# Shaping a minibinder for a bacterial AAA ATPase

The target is an AAA family ATPase from an Actinomycetes bacterium, possibly a single domain of the full protein. Its binding site spans helices and loops, mixing nonpolar patches with charged side chains.

Target sequence: MEESKLQKVYLVSGLPGSGKTHFSRKLAKQLKIEFLDFDDNLNDLISEHKKEFEELGAEEFLAKYSSLRYEELMKRVVEKLKTGVSLIACAPFTSQINDLILWEKLISPLKQFDPNPTLYWVSIPPALRKERLLKRSNIRDSQKLVDIDQYMTQVKQIPPVIDHIVIDGTD

Starting minibinder, 68 residues: SNKSVEEFGFTDDEAAATRRFVQLIDDGKDVDLDDFTPEELQAMSAFGKANPTYGHYFYLYYYLYLDR

Co-folded model of the target and the binder:
């Protein structure tokens, strides 16, 4: 069990505005390993479903394809792991971090490479998170762009039920 | 698109940013909204309102921008 366990899989989660992508880049640099993001290759998915994307719009499209996007991320992770490398995968993992059954399904394909993938939870105080999101949302228009207060309530602001390491997103 | 960039009364910087956005979408490339000033983002948003196809792409990348 011990001699073939040189690979490590690091999963990074955090709420919008927490700094999860920043931490993922920092960790990748420190460990000299690759970082894969949930949002990579999104244009390929849109190209395959361009008409549907144009009909549904961004919010409904992303919601509809959420499960497929997680499947594609984990597929990319497994393909990289097959080359013998360690790597980081960054995603919201929104439903999975709060449901032991969903989490086990998500990480099951990884266990042949790392029996206990590490989950990092990047956390910041809610007031700082709101401040960061407001700065990003300083766009005035008359269409229903994101209401930051409503956006913040779409995802619960509680830590994962899954075993995890807390990362201070303020750094 | 339903309305050209010239029809919005944009500043030169706003028009250039909006054309850059359109080009990225037409080329099938990812857009990073961090590359744009708040004024440029507002112009791109207004353009997207009048041109729904590009509006869907703007809204997509805006969600990703907020989620980072």
């Amino acid at each position: 069990m011990e001699e073939s366990k040189l690979q490590k899989v690091y999963l990074v989660s955090g709420l919008p505005g927490s700094g999860k992508t920043h931490f993922s880049r920092k960790l990748a640099k420190q460990l000299k390993i690759e970082f894969l993001d949930f949002d990579d290759n999104l244009n390929d998915l849109i190209s395959e479903h361009k008409k549907e994307f144009e009909e549904l719009g961004a919010e409904e499209f992303l919601a509809k394809y959420s499960s497929l996007r997680y499947e594609e991320l984990m597929k990319r992770v497994v393909e990289k792991l097959k080359t013998g490398v360690s790597l980081i995968a960054c995603a919201p993992f929104t439903s999975q971090i709060n449901d032991l059954i969903l989490w086990e399904k998500l990480i099951s394909p990884l266990k042949q490479f790392d029996p206990n993938p590490t989950l990092y939870w990047v956390s910041i105080p809610p007031a700082l998170r709101k401040e960061r999101l407001l700065k990003r949302s300083n766009i005035r228009d008359s269409q229903k762009l994101v209401d930051i207060d409503q956006y913040m309530t779409q995802v619960k602001q509680i830590p994962p039920v899954i075993d995890h390491i807390v990362i201070d997103g303020t750094d | 698109s339903n309305k050209s960039v010239e029809e919005f009364g944009f500043t030169d910087d706003e028009a250039a940013a909006t054309r850059r956005f359109v080009q990225l979408i037409d080329d099938g490339k990812d857009v990073d909204l961090d590359d744009f000033t708040p004024e440029e983002l507002q112009a791109m948003s207004a353009f997207g309102k009048a041109n729904p196809t590009y509006g869907h792409y703007f809204y997509l990348y805006y969600y990703l921008y907020l989620d980072r």

The binder's third helix supplies most of the starting contacts, reaching from target Ile46 and Phe53 to target Arg136 and Lys20. Each step compares a variant with the baseline, the best design so far. All structures and outcomes here are computed predictions, untested by experiment.

## 1. Positions 49, 58 and 63

With tyrosine in place of Lys49, isoleucine in place of Phe58 and glutamine in place of Tyr63, predicted affinity decreases. In the baseline, Phe58 rests against target Leu145, Tyr63 hydrogen-bonds to target Glu59, and Lys49 has no stable partner. Losing aromatic packing may hurt, but the variant cannot be placed reliably and no single edit can be blamed.

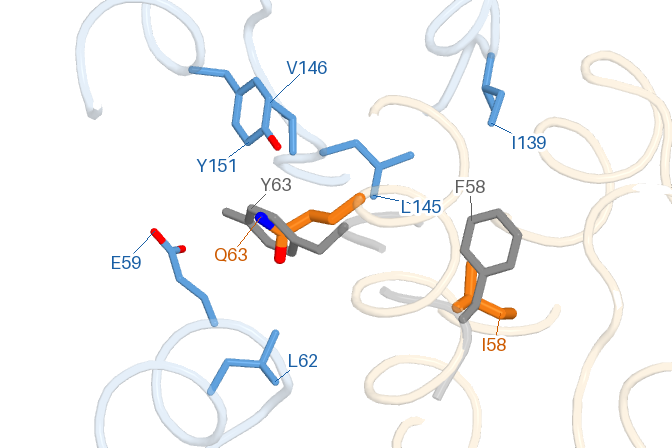
Gln63 and Ile58, overlaid on the baseline pose near target Glu59 and Leu145, with old side chains gray, new ones orange and target residues blue. Dashes in these pictures mark polar contacts in a single prediction; the text follows the consensus of the predictions, so the two can differ.

## 2. Position 57

Phenylalanine in place of Tyr57 sends computed binding sharply down. The tyrosine lies against target Ile46 and Phe53, while the variant has no dependable pose. Only a hydroxyl is removed, and those contacts do not explain so large a loss.

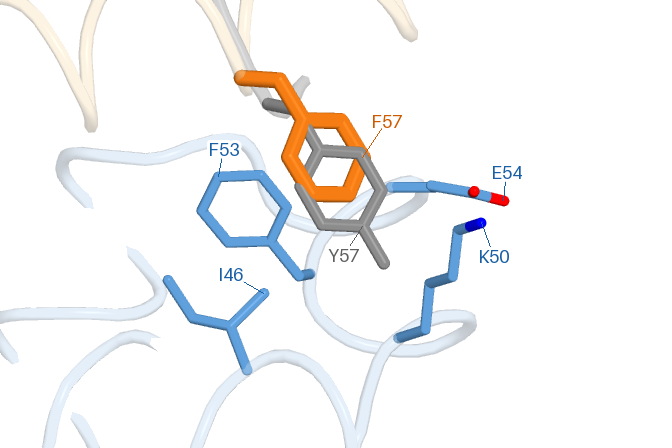
Phenylalanine in place of Tyr57, with target Ile46, Lys50, Phe53 and Glu54.

## 3. Position 61

Asparagine in place of Tyr61 leaves predicted affinity about level, so the baseline stays. The tyrosine only grazes target Asn43, and asparagine finds no lasting contact. Elsewhere, hydrogen bonds to target Asn43 and Gly17 disappear, perhaps offset by a new one from binder Tyr57 to target Glu54.

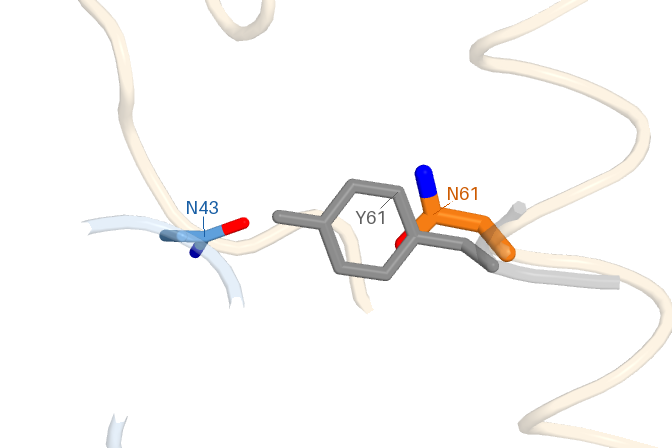
Asparagine in place of Tyr61, with target Asn43.

## 4. Positions 38, 62 and 66

Valine in place of Pro38, with phenylalanine in place of both Tyr62 and Leu66, is far inferior by the score. Pro38 is peripheral, but Tyr62 hydrogen-bonds to the backbone of target Ser137, and Leu66 nestles among target Leu133, Val146 and Tyr151. The new pose is uncertain; a missing hydroxyl or crowding at position 66 could be responsible.

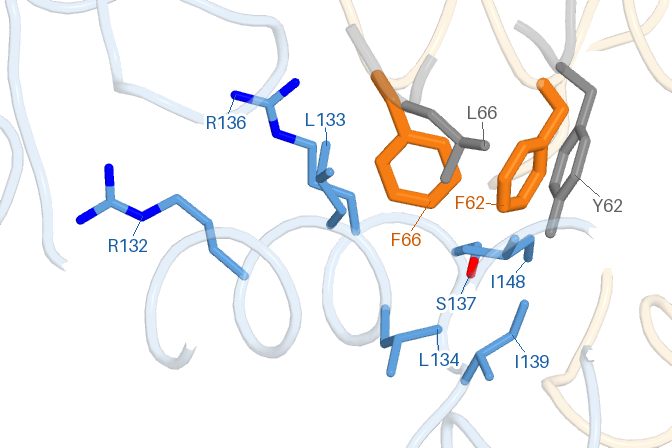
Phenylalanines at binder positions 62 and 66, with target Leu133, Arg136 and Ser137.

## 5. Position 48

The predicted effect of glutamate in place of Gly48 is strongly negative. This second-helix glycine has no consistent target contact, and the variant has no reliable placement, so contacts offer no explanation.

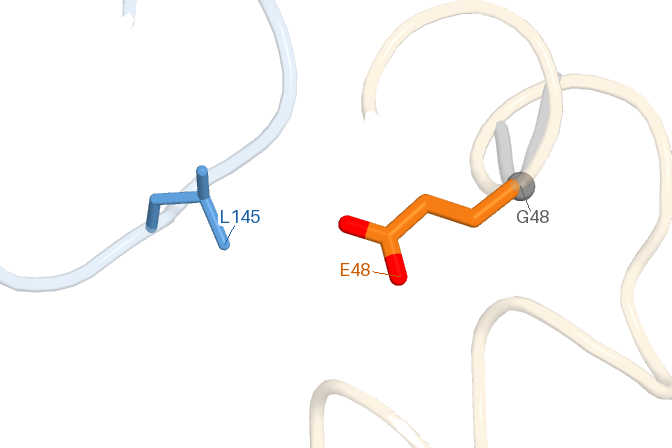
Glutamate in place of Gly48, overlaid on the baseline pose with target Leu145.

## 6. Position 48 again

With asparagine in place of Gly48, the modelled interface deteriorates greatly. Again no clear pose emerges. Since charged and neutral replacements both fare badly, there may simply be little room for a side chain.

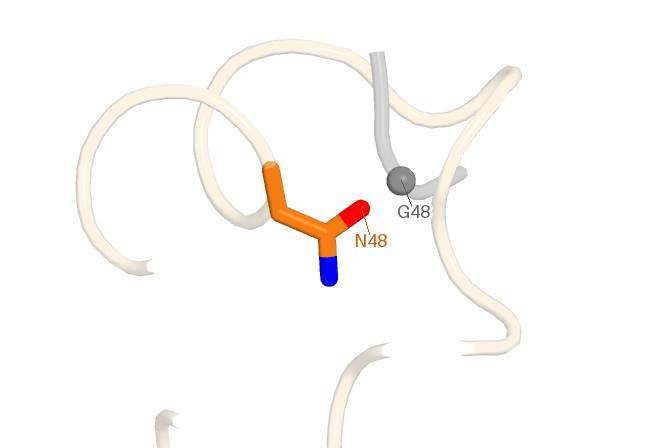
Asparagine in place of Gly48, with no target residue near enough to draw.

## 7. Positions 49, 59 and 66

Glutamine in place of Lys49, tryptophan in place of Tyr59 and glutamate in place of Leu66 bring computed binding down. Baseline Tyr59 touches target Ala58 and Leu145, and Leu66 has largely nonpolar neighbours. Burying a carboxylate there could be costly, though the edits are entangled and the new geometry is unresolved.

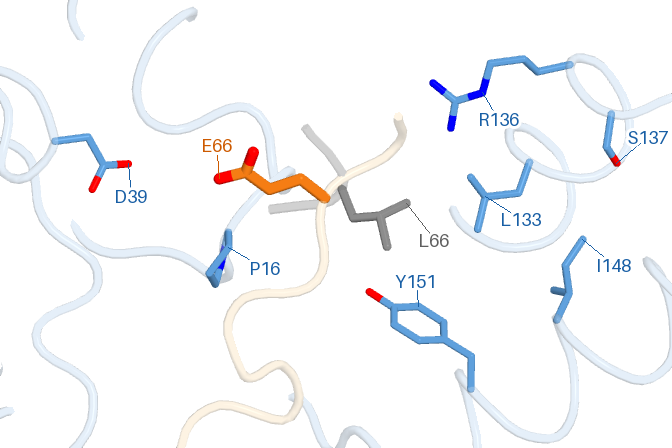
Glutamate in place of Leu66, with target Leu133, Arg136, Ile148 and Tyr151.

## 8. Position 60

With serine in place of Leu60, predicted affinity decreases steeply. The leucine meets a hydrophobic patch of target Leu42, Ile46, Phe53, Ala58 and Leu62. The variant lacks a trustworthy pose, but serine's polarity and modest helix propensity plausibly suit this spot poorly.

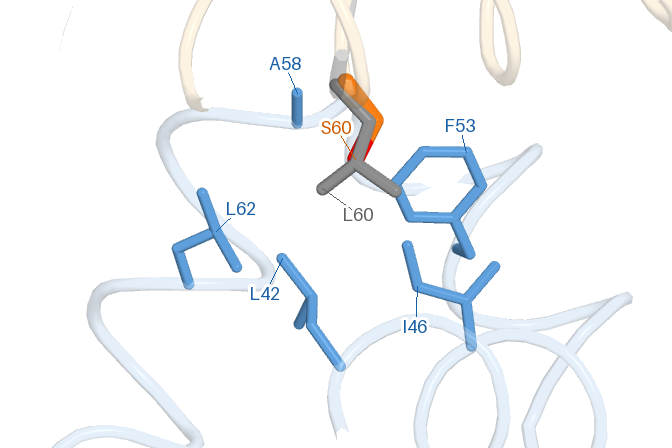
Serine in place of Leu60, with target Leu42, Ile46 and Phe53.

## 9. Position 59

Aspartate in place of Tyr59 is superior by the score and enters the baseline. Packing against target Ala58 and Leu145 gives way to a salt bridge with target Arg140. The charge pairing, or relief from a bulky ring, may outweigh the packing that nearby binder residues lose with target Val146 and Tyr151.

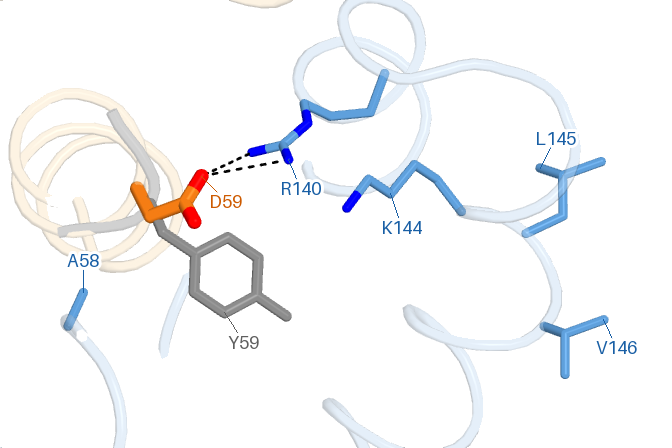
Aspartate in place of Tyr59, with target Ala58, Arg140 and Leu145.

## 10. Positions 41, 60 and 62

This step puts glutamine in place of Leu41, phenylalanine in place of Leu60 and asparagine in place of Tyr62, and computed binding goes far down. In the baseline, Leu41 and Tyr62 both lean on target Ile139. Polar replacements may weaken that packing, and phenylalanine may overfill the patch around target Phe53, but there is no firm pose to check.

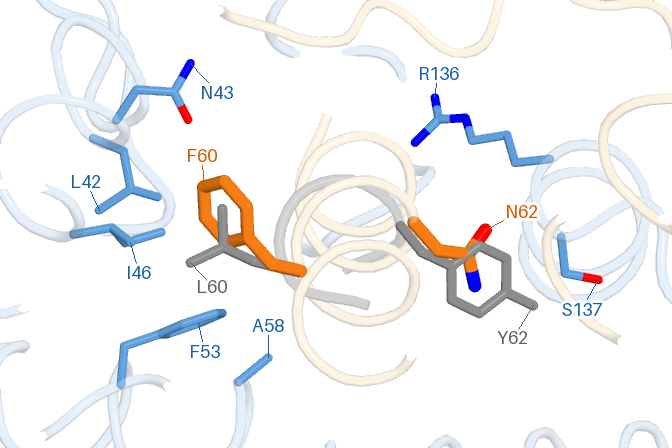
Binder Phe60 and Asn62, with target Leu42, Phe53 and Arg136.

## 11. Positions 49, 57 and 63

Arginine in place of Lys49, serine in place of Tyr57 and phenylalanine in place of Tyr63 have a strongly negative predicted effect. Baseline Lys49 now forms a salt bridge with target Asp141, which arginine could in principle keep. The other edits remove the ring against target Ile46 and Phe53 and the hydroxyl available to target Glu59. Any of the three could matter, as the variant's placement is doubtful.

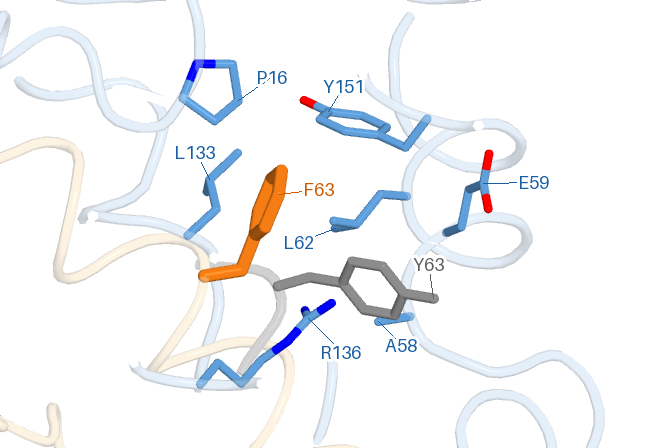
Phenylalanine in place of Tyr63, with target Ala58, Glu59 and Leu62.

## 12. Positions 42, 56 and 67

With arginine in place of Gln42, alanine in place of His56 and serine in place of Asp67, computed binding is essentially unchanged, and the edits are not kept. Arg42 still touches target Ile139, and Ala56 retains target Phe53. Ser67 gives up a salt bridge to target Lys20 but keeps the backbone hydrogen bond. It also removes a like charge near target Asp39, which now pairs with binder Arg68, so gains and losses may cancel.

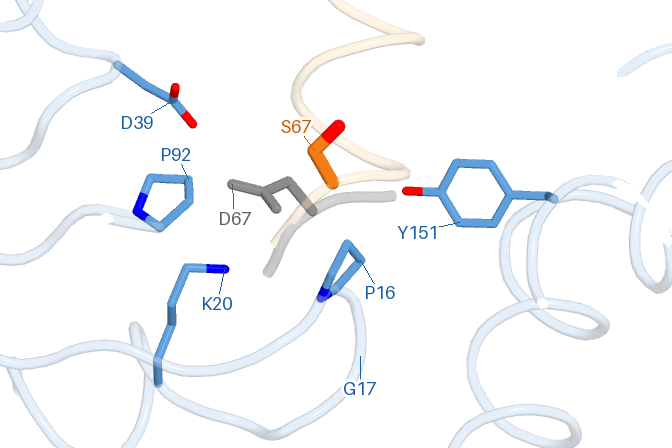
Serine in place of Asp67, with target Lys20 and Asp39.

## 13. Position 60 again

With alanine in place of Leu60, predicted affinity increases greatly, and this variant becomes the baseline. Of the leucine's partners, alanine keeps only target Phe53. Meanwhile, the backbones of binder Ile25 and Lys29 take over from Gly28 in hydrogen-bonding to target Asn43. A smaller side chain may let the binder settle differently. Serine is also small, so alanine's nonpolar, helix-favoring character probably matters too.

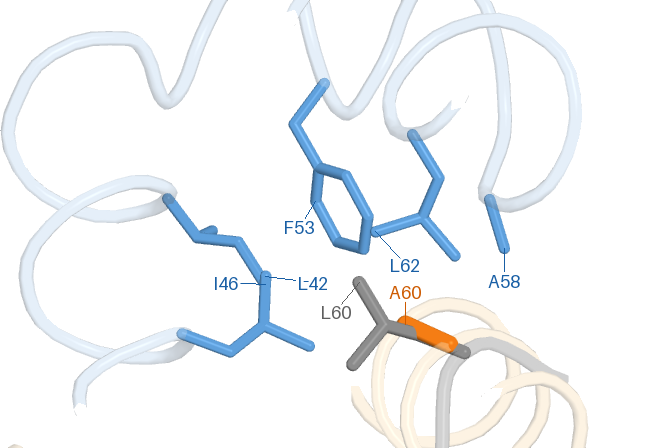
Alanine in place of Leu60, with target Leu42, Ile46 and Phe53.

## 14. Position 24

Lysine in place of Leu24 is roughly neutral by the score, and leucine stays. Either side chain merely brushes target Asn43, consistent with a first-helix position at the edge of the interface.

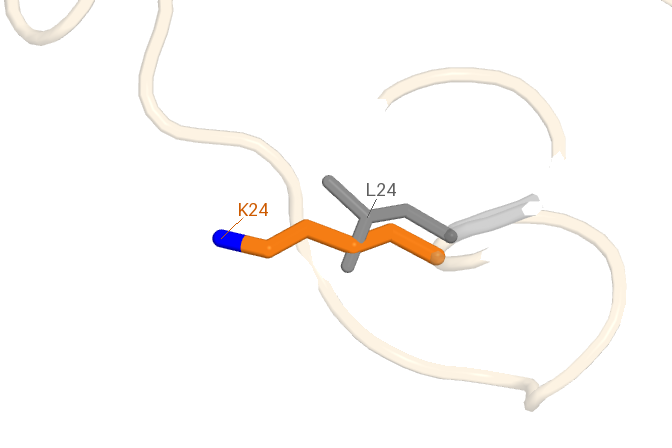
Lysine in place of Leu24, with no target residue close enough to show.

## 15. Positions 56, 63 and 66

With alanine in place of His56, leucine in place of Tyr63 and methionine in place of Leu66, the modelled interface improves, and all three carry forward. Ala56 keeps target Phe53 but loses target Glu54. Leu63 reaches target Ala58, Glu59 and Leu62, where the baseline tyrosine meets only the last. Met66 retains target Arg136 and adds target Ser137 and Tyr151. These nonaromatic side chains may fit the surface more closely, though no edit is tested alone.

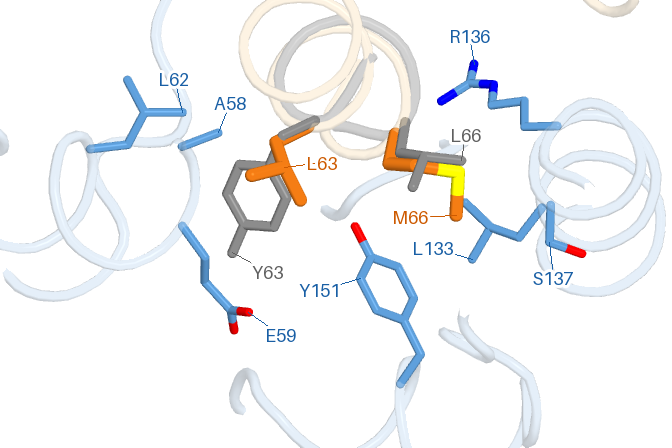
Binder Leu63 and Met66, with target Ala58, Leu62, Arg136 and Tyr151.

## 16. Position 59 again

With leucine in place of Asp59, predicted affinity holds about steady, so aspartate remains. By now it only skims target Ala58 and Arg140. Leucine presses against that alanine and binder Met66 gains target Leu133, but binder Lys49 loses its salt bridge to target Asp141. The tie suggests that a negative charge is not essential here.

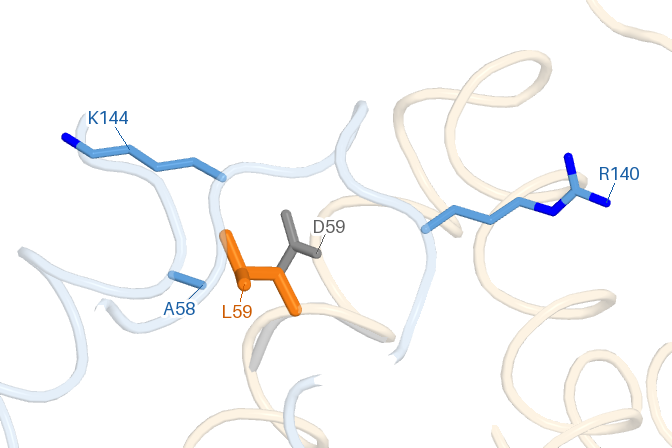
Leucine in place of Asp59, with target Ala58, Arg140 and Lys144.

## What this target wants

The best design comes from step 15 and is far superior to the start by the score, with a confidently predicted interface. It carries Ala56, Asp59, Ala60, Leu63 and Met66.

Final sequence: SNKSVEEFGFTDDEAAATRRFVQLIDDGKDVDLDDFTPEELQAMSAFGKANPTYGAYFDAYYLLYMDR

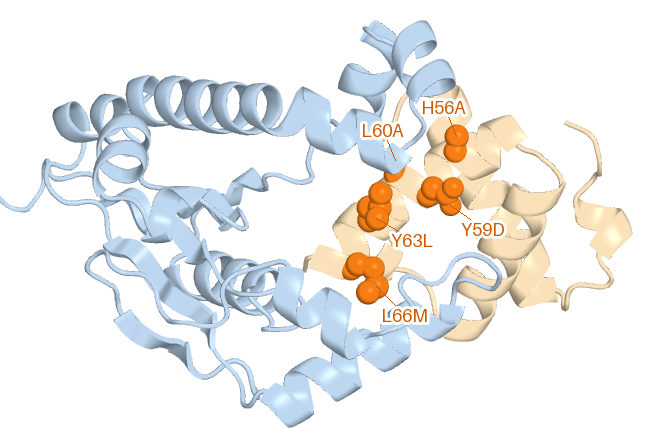
The final complex, with the target pale blue, the binder pale orange and side chains that differ from the start as orange spheres.

The predictions favor a third helix that presents small, nonpolar Ala60 to target Phe53, with Tyr57 beside it. Leu63 and Met66, favored as a set with Ala56, extend the packing toward target Leu62 and Tyr151. Binder Leu41 and Tyr62 cover target Ile139, while backbone hydrogen bonds engage target Asn43, Arg136 and Lys20. Binder positions 24, 59 and 61 appear more tolerant.

The predictions argue against enlarging binder Gly48, removing the hydroxyl of Tyr57, or choosing serine or leucine over alanine at position 60. Charged or aromatic residues at 66 and replacements for Tyr62 also look unfavorable, though that evidence comes only from combined edits.